The starting design is a 79-residue minibinder that lays two helices across a largely helical face of its target, the Drosophila protein GH15915. Nothing here comes from an experiment: the structures and all changes in binding are computed.

Target sequence: MNVDLAKKELELMPDIIKSDANNWHQNVQLGSEQVKLYIELCMKIFAEEPILYNEETCRGKRSATQRTRAHFYKLFEVTSKMEQILAVLADITLRTEHMWQRVSMWNQDEIIQQHCIMWEMTTPKLLDYLGFFTQRYDYEWQLKEMVVSDLEYIDSSYAGYIVLETWLNNRHAGDDEFNRQLNAFYRSTGQRACSPQ

Starting binder sequence: GRRRAFKIIKEILLKVDEYYAKAKQNGSEDDEEMVLLLVRIALKIAFEVLKKRKELGDDLTDDDIDRIANEIIEEAFSN

This is the structural model for those sequences.
């Protein structure tokens, strides 16, 4: 094992973890805006049905068909953006897991075990944080994947806002314990605890 | 699931685009009627799939969704 290479990679990991935590938060916020738009578009599409059947003028029918078509295309775009957001979150989960696996292997070396990466962050502390974040991001990604699947059940504003609340709840990667661990991680790198944005 | 229904609706909307272009170019009343019919079909498929999803939950299969869509399309063109 190349100890000097391992130390160099370890020293880069705290910034990657911080950047990924910020990117996670930003993509959850982007996802909430997409769910709100999905709800709005669904309600607009549902409202077009009586208009399409009751409108008698050629101009009115043409306008209603164009609005309905436009709303469907926007709905498809929202769905595609939600899949892209899930892919970003999956990439964060995968990167965290890969770092966890590499640090777990390197931590078997006594020199690396005692290495101070920065401030109060040692290799064993980093390993513990990576294990915690890997598990929490994985559980949260699975929950959020379920929420994206649940978009197809939205038949009312009420159903839509339940889906939105479930997306924003952040049960595994936003609860009190997760926030405590993230803040402890920031402090160990010499940074004061602050909001992810 | 949602992907299957959206795939079907996308295919219908591509046909809408085709007939809309013909109607605009040629001024055909038949092509404009086809646009209206296809948009109504897409909307009815969306409603019926949502209704069945509420009734059956995860038991609703892609084959069920195909059957719903085909019945709606066949009914629309049989009259």
């Amino acid at each position: 094992m190349n100890v000097d290479l391992a130390k160099k990679e370890l020293e880069l990991m705290p910034d990657i973890i911080k950047s990924d935590a910020n990117n996670w938060h930003q993509n959850v916020q982007l996802g909430s805006e997409q769910v709100k738009l999905y709800i709005e578009l669904c309600m607009k599409i549902f409202a077009e049905e009586p208009i399409l059947y009751n409108e008698e003028t050629c101009r009115g029918k043409r306008s209603a068909t164009q609005r309905t078509r436009a709303h469907f295309y926007k709905l498809f775009e929202v769905t595609s953006k939600m899949e892209q957001i899930l892919a970003v979150l999956a990439d964060i989960t995968l990167r965290t897991e890969h770092m966890w696996q590499r640090v777990s292997m390197w931590n078997q070396d006594e020199i690396i075990q005692q290495h101070c990466i920065m401030w109060e962050m040692t290799t064993p502390k980093l390993l513990d944080y990576l294990g915690f974040f890997t598990q929490r991001y994985d559980y949260e990604w699975q929950l959020k994947e379920m929420v994206v699947s649940d978009l197809e059940y939205i038949d009312s504003s009420y159903a839509g806002y339940i889906v939105l609340e479930t997306w924003l709840n952040n049960r595994h990667a936003g609860d009190d314990e997760f926030n405590r661990q993230l803040n402890a991680f920031y402090r160990s790198t010499g940074q004061r605890a602050c909001s992810p944005q | 699931g949602r992907r299957r229904a959206f795939k079907i609706i996308k295919e219908i909307l591509l046909k809408v685009d085709e007939y809309y272009a013909k109607a605009k170019q040629n001024g055909s009343e038949d092509d404009e009627e086809m646009v209206l019919l296809l948009v109504r079909i897409a909307l009815k498929i969306a409603f019926e799939v949502l209704k069945k999803r509420k009734e059956l939950g995860d038991d609703l299969t892609d084959d069920d969704i195909d059957r719903i869509a085909n019945e709606i399309i066949e009914e629309a063109f049989s009259n």

On the binder's first helix, Phe6, Ile9 and Leu13 cover an aromatic patch around target Phe72, Tyr73 and Phe76, while Asp17 pairs with target Arg69. The second helix runs from target Lys61 and Thr65, past Phe46 and Glu49, to Tyr153 and Asp155. Each step mutates the template, meaning the best design so far, and is judged against it.

The first step, Leu13→Arg, sharply reduces predicted binding. Leucine nestles among target Phe72, Tyr73 and Phe76, whereas the arginine variant cannot be placed reliably on the target. The likely cause is the cost of burying a charge among aromatic rings.

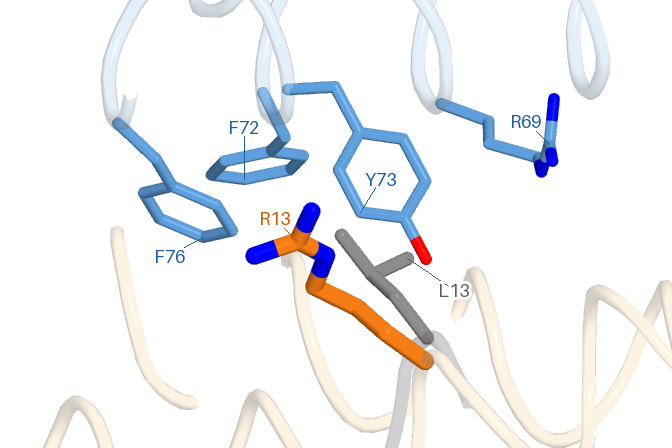
Leu13→Arg laid onto the template's pose, with the old side chain gray, the new one orange, and target Arg69, Phe72, Tyr73 and Phe76 blue. Each close-up shows one of several predicted models, with close polar atoms joined by dashes; the text follows the consensus of the predictions, so the two can differ.

With Ile9→Gln, one helical turn away, computed binding goes down. Isoleucine touches target Phe72 and Phe76, and the model finds no dependable arrangement for the variant. A polar amide is presumably a poor partner for these rings.

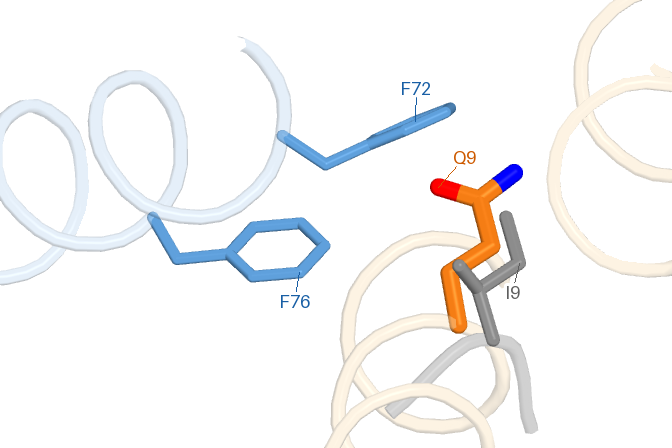
Ile9→Gln beside target Phe72 and Phe76.

Tyr20→Asp greatly improves predicted binding and gives a new template. Further along the first helix, tyrosine rests on target Gln66, while aspartate forms a salt bridge with target Arg69. Binder Val16 and Val39 also gain contact with that arginine, and Val39 with target Leu52. A second acid beside binder Asp17 may hold the arginine where both helices can meet it.

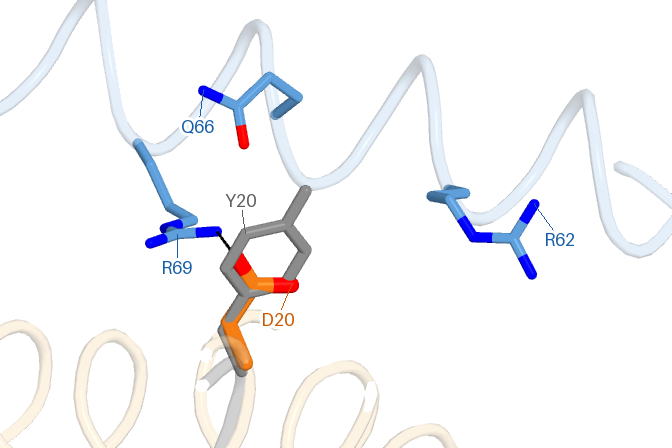
Tyr20→Asp with target Arg62, Gln66 and Arg69.

On the second helix, Arg40→Phe makes the design less likely to bind, by the model. Both side chains lie against target Tyr53, but only arginine donates a hydrogen bond to the backbone of target Leu52, with which binder Val39 also loses touch. These losses seem to outweigh any relief from removing a positive charge near target Lys61.

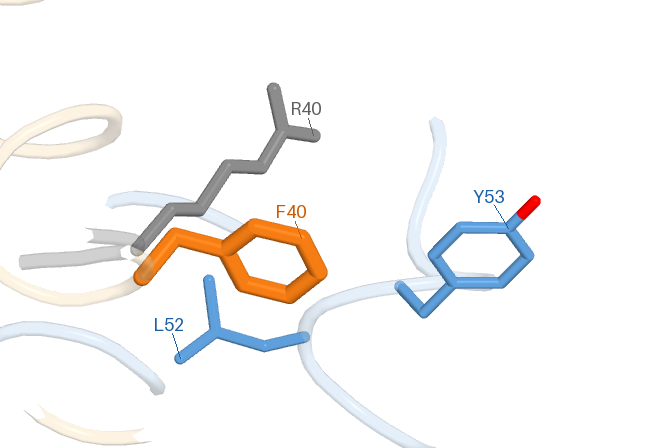
Arg40→Phe next to target Leu52 and Tyr53.

Computed binding falls steeply with Ile9→Trp. Tryptophan keeps isoleucine's contact with target Phe72 but not Phe76, and binder Phe6 comes away from target Leu75 and Phe76. New contacts from binder Arg3 do not compensate. Taken with the glutamine result, this suggests that the position needs moderate size as well as a nonpolar surface.

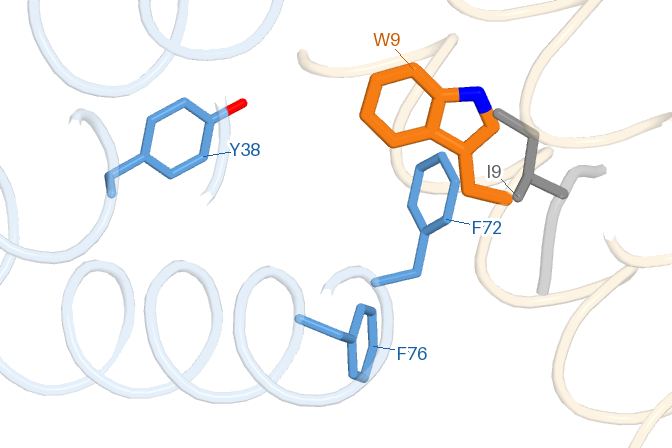
Ile9→Trp among target Tyr38, Phe72 and Phe76.

Phe47→Lys is predicted to boost binding and is carried forward. From the second helix, lysine lies along target Phe46 and Glu49 as phenylalanine does, and adds a salt bridge to the glutamate. Binder Leu50 and Lys54 also settle against target Asp155. The charge pair may help, but so may simply removing a bulky ring from beside an acid.

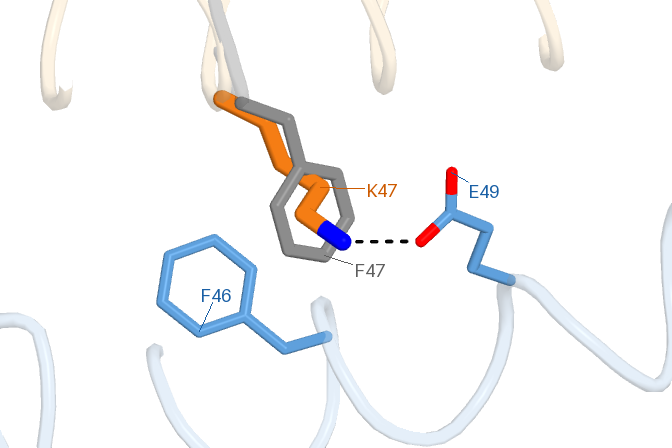
Phe47→Lys alongside target Phe46 and Glu49.

After Val39→Leu, predicted binding is much reduced. Valine fits between target Leu52, Thr65, Thr68 and Arg69, of which leucine retains only Thr65 and Arg69. Contacts shift along both binder helices, with Leu36 leaving target Thr65 and Ala46 leaving target Phe72. One extra carbon appears enough to disturb how the binder sits.

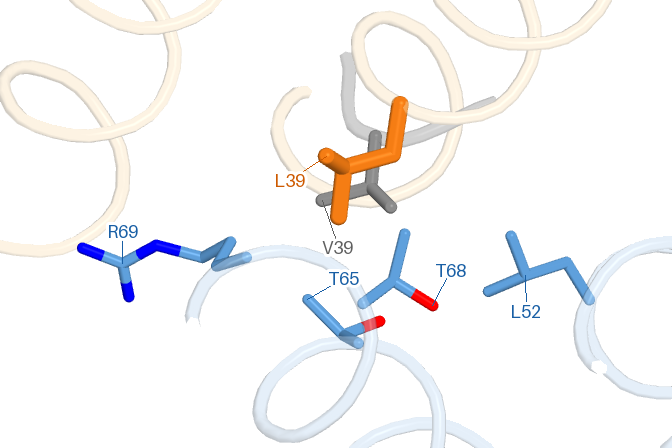
Val39→Leu amid target Leu52, Thr65, Thr68 and Arg69.

Leu13→Asp leaves the design far less likely to bind, by the model. The template's leucine meets target Phe72, Tyr73 and Phe76, but the variant has no trustworthy placement. Charges of both signs now fare badly here, pointing to a need for hydrophobic burial.

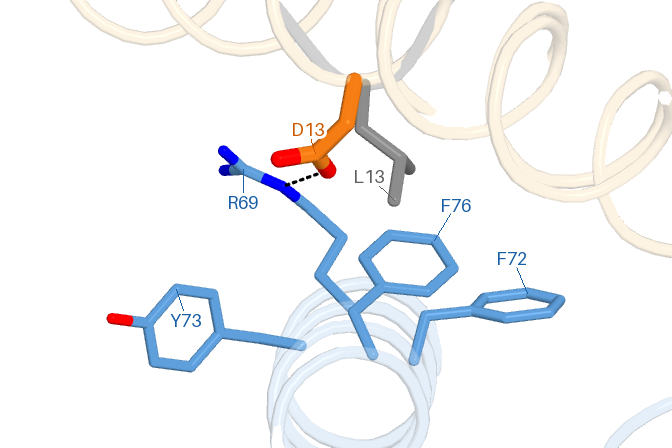
Leu13→Asp with target Arg69, Phe72, Tyr73 and Phe76.

In the binder's N-terminal loop, Arg3→Phe sends computed binding up and joins the template. Arginine's salt bridge to target Glu83 gives way to a ring set against target Thr79, Val148, Leu151 and Glu152, plus a backbone hydrogen bond to Glu152. Binder Arg2 also engages target Glu145, Val148 and Ser149. Filling this partly nonpolar recess probably anchors the loop.

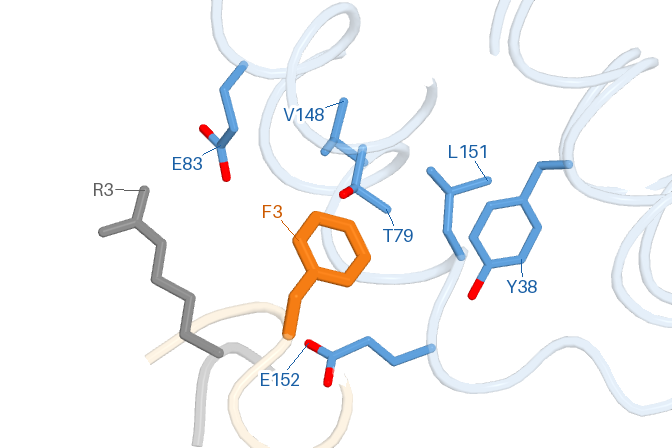
Arg3→Phe near target Thr79, Glu83, Val148, Leu151 and Glu152.

Leu50→Ala leaves predicted binding essentially unchanged, so the template keeps leucine. Alanine still reaches target Tyr153 and Asp155 from the second helix, but not Phe46 or Ile154. New backbone hydrogen bonds from binder Arg4, Ala5 and Phe6 to target Glu152 may offset the loss.

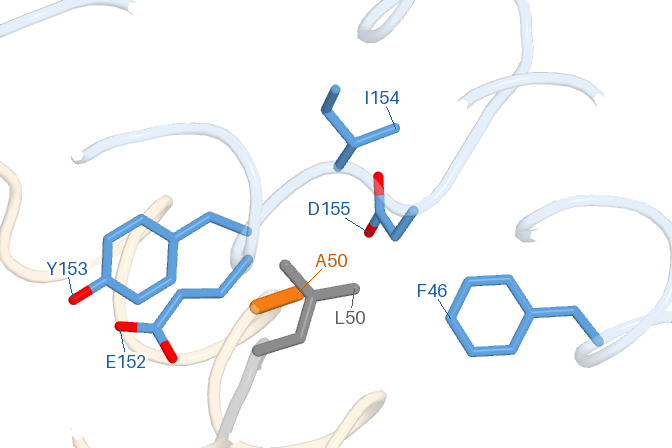
Leu50→Ala facing target Phe46, Tyr153, Ile154 and Asp155.

With Val16→Ala, computed binding holds about level, and the mutation is not kept. Valine leans on target Arg69 from the first helix, while alanine only grazes it. That contact seems minor, or is balanced by gains elsewhere, such as binder Val35 meeting target Thr65.

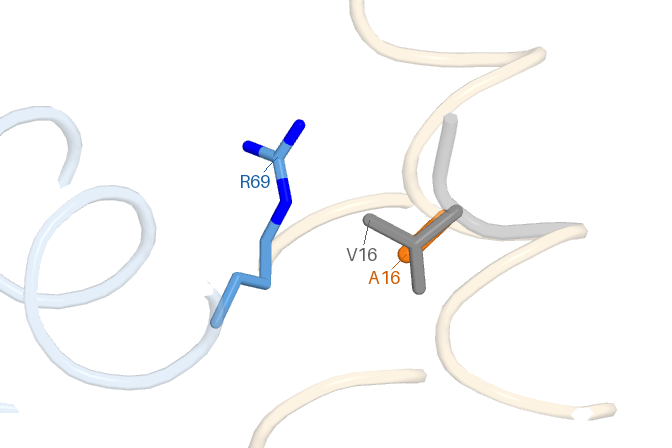
Val16→Ala beside target Arg69.

Lys47→Ile makes no clear difference to predicted binding, and lysine stays. Isoleucine remains against target Glu49 but gives up the salt bridge and the contact with target Phe46. The charge pair thus looks dispensable, and the earlier gain here may owe more to the removal of phenylalanine.

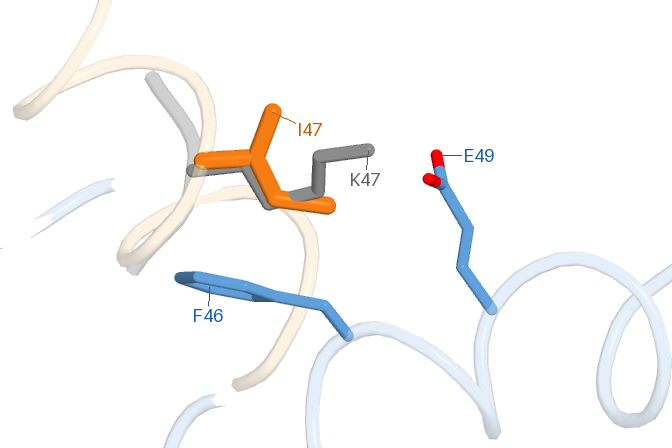
Lys47→Ile next to target Phe46 and Glu49.

Arg2→Asp is predicted to diminish binding. In the template, this loop arginine pairs with target Glu83 and Glu145 and donates a hydrogen bond to target Ser149. Aspartate finds no lasting partner, and binder Phe3 loses its backbone bond to target Glu152. The acidic surroundings plausibly repel another carboxylate.

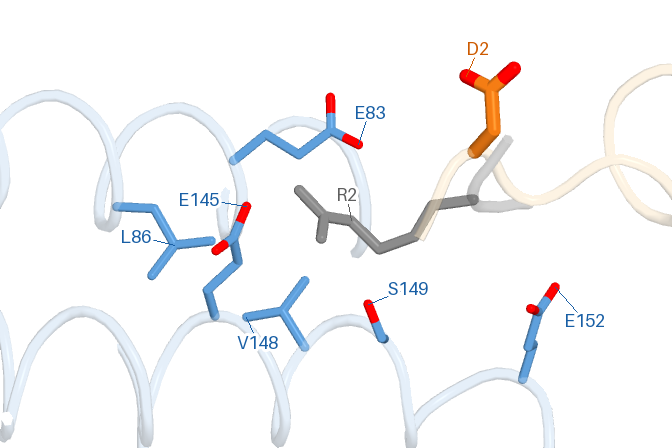
Arg2→Asp with target Glu83, Glu145, Val148, Ser149 and Glu152.

At the neighbouring position, Phe3→Gly brings a large drop in computed binding. Without the ring, the contacts with target Thr79, Val148 and Leu151 vanish, and only a faint touch on Glu152 remains. An empty recess and a more flexible loop could both contribute.

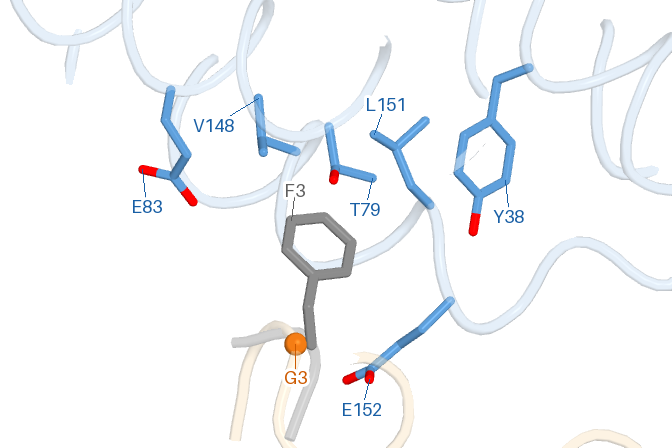
Phe3→Gly near target Thr79, Val148, Leu151 and Glu152.

Val39→Thr leaves the design about as likely to bind, by the model, and the template stands. Threonine has nearly valine's shape and preserves its contacts with target Leu52, Thr65 and Thr68, though not Arg69. Set beside the leucine result, this implies that size matters more here than strict hydrophobicity.

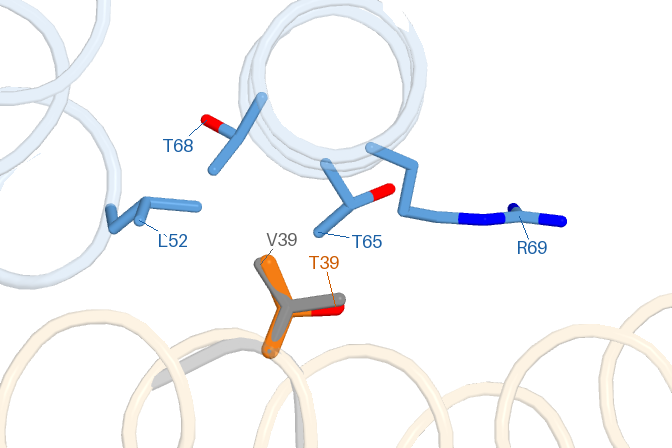
Val39→Thr amid target Leu52, Thr65, Thr68 and Arg69.

Predicted binding is largely unmoved by Leu50→Arg, which is not adopted. Like leucine, arginine lies against target Phe46, Tyr153 and Asp155, and it adds hydrogen bonds to target Tyr38 and the backbone of Glu152 and Ile154. Binder Arg53, however, loses its salt bridge to target Glu152, so gains and losses may cancel.

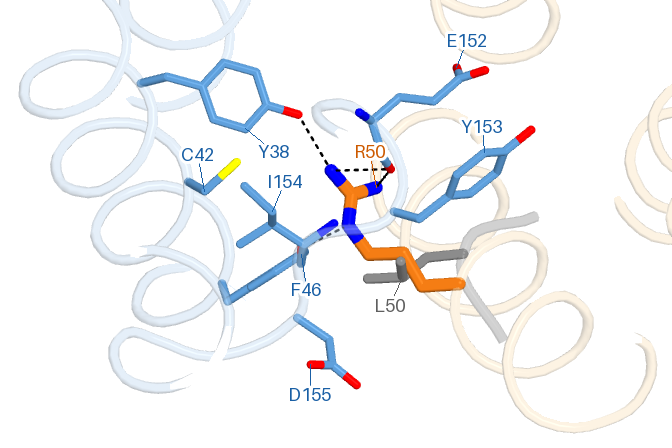
Leu50→Arg among target Tyr38, Phe46, Glu152, Tyr153, Ile154 and Asp155.

Late in the second helix, Lys54→Glu keeps computed binding roughly the same, and lysine is retained. A salt bridge to target Asp155 and a contact with target Tyr153 are replaced by two negative charges close together. The contacts do not readily explain why this is tolerated.

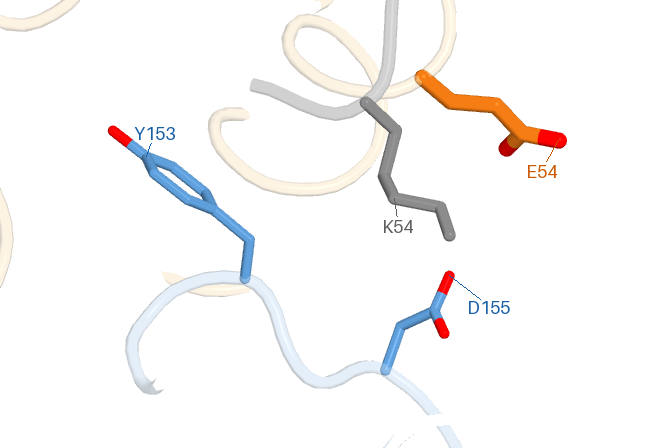
Lys54→Glu beside target Tyr153 and Asp155.

Asp58→Asn, in the loop after that helix, has no appreciable effect on predicted binding and is not carried forward. Either side chain only brushes target Tyr153, so the charge probably matters little at this edge of the interface.

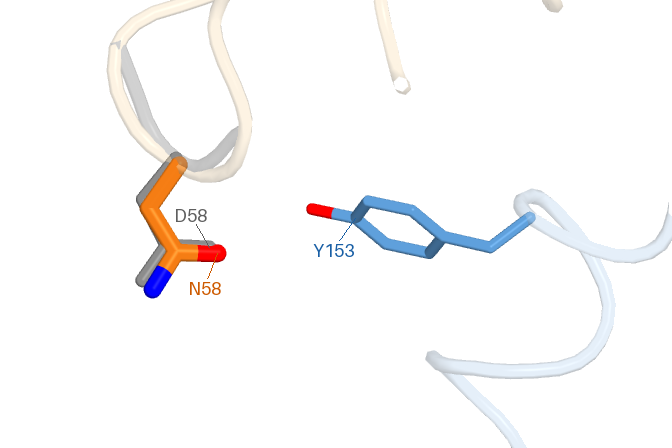
Asp58→Asn near target Tyr153.

The best design overall is Arg3→Phe + Tyr20→Asp + Phe47→Lys. Its predicted binding is greatly improved over the start, and its interface is modelled with confidence.

Final binder sequence: GRFRAFKIIKEILLKVDEYDAKAKQNGSEDDEEMVLLLVRIALKIAKEVLKKRKELGDDLTDDDIDRIANEIIEEAFSN

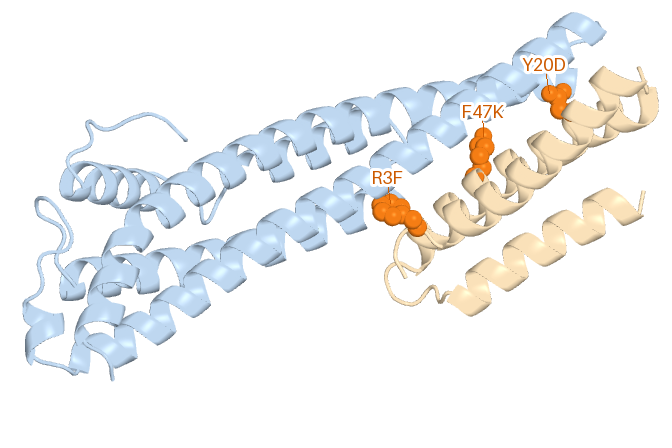
The final complex, with the target pale blue, the binder pale orange and the side chains that differ from the start as orange spheres.

Against this target, the predictions favor a hydrophobic centre, with binder Phe6, Ile9 and Leu13 covering the aromatic patch. On one side, binder Asp20 joins Asp17 at target Arg69, position 39 takes a small branched residue such as valine or threonine, and Arg40 bonds to the target backbone. On the other, binder Phe3 fills the recess by target Val148 and Leu151, while binder Arg2 meets target Glu83 and Glu145. The roles of binder Phe6 and Asp17 rest on contacts alone, since neither is mutated.

Lysine and isoleucine serve about equally at binder position 47, and positions 16, 50, 54 and 58 tolerate the single mutations tried. The changes to avoid, by the model, are a charge at 13, a polar or oversized residue at 9, a longer side chain at 39, phenylalanine at 40, an acid at 2 and loss of the ring at 3.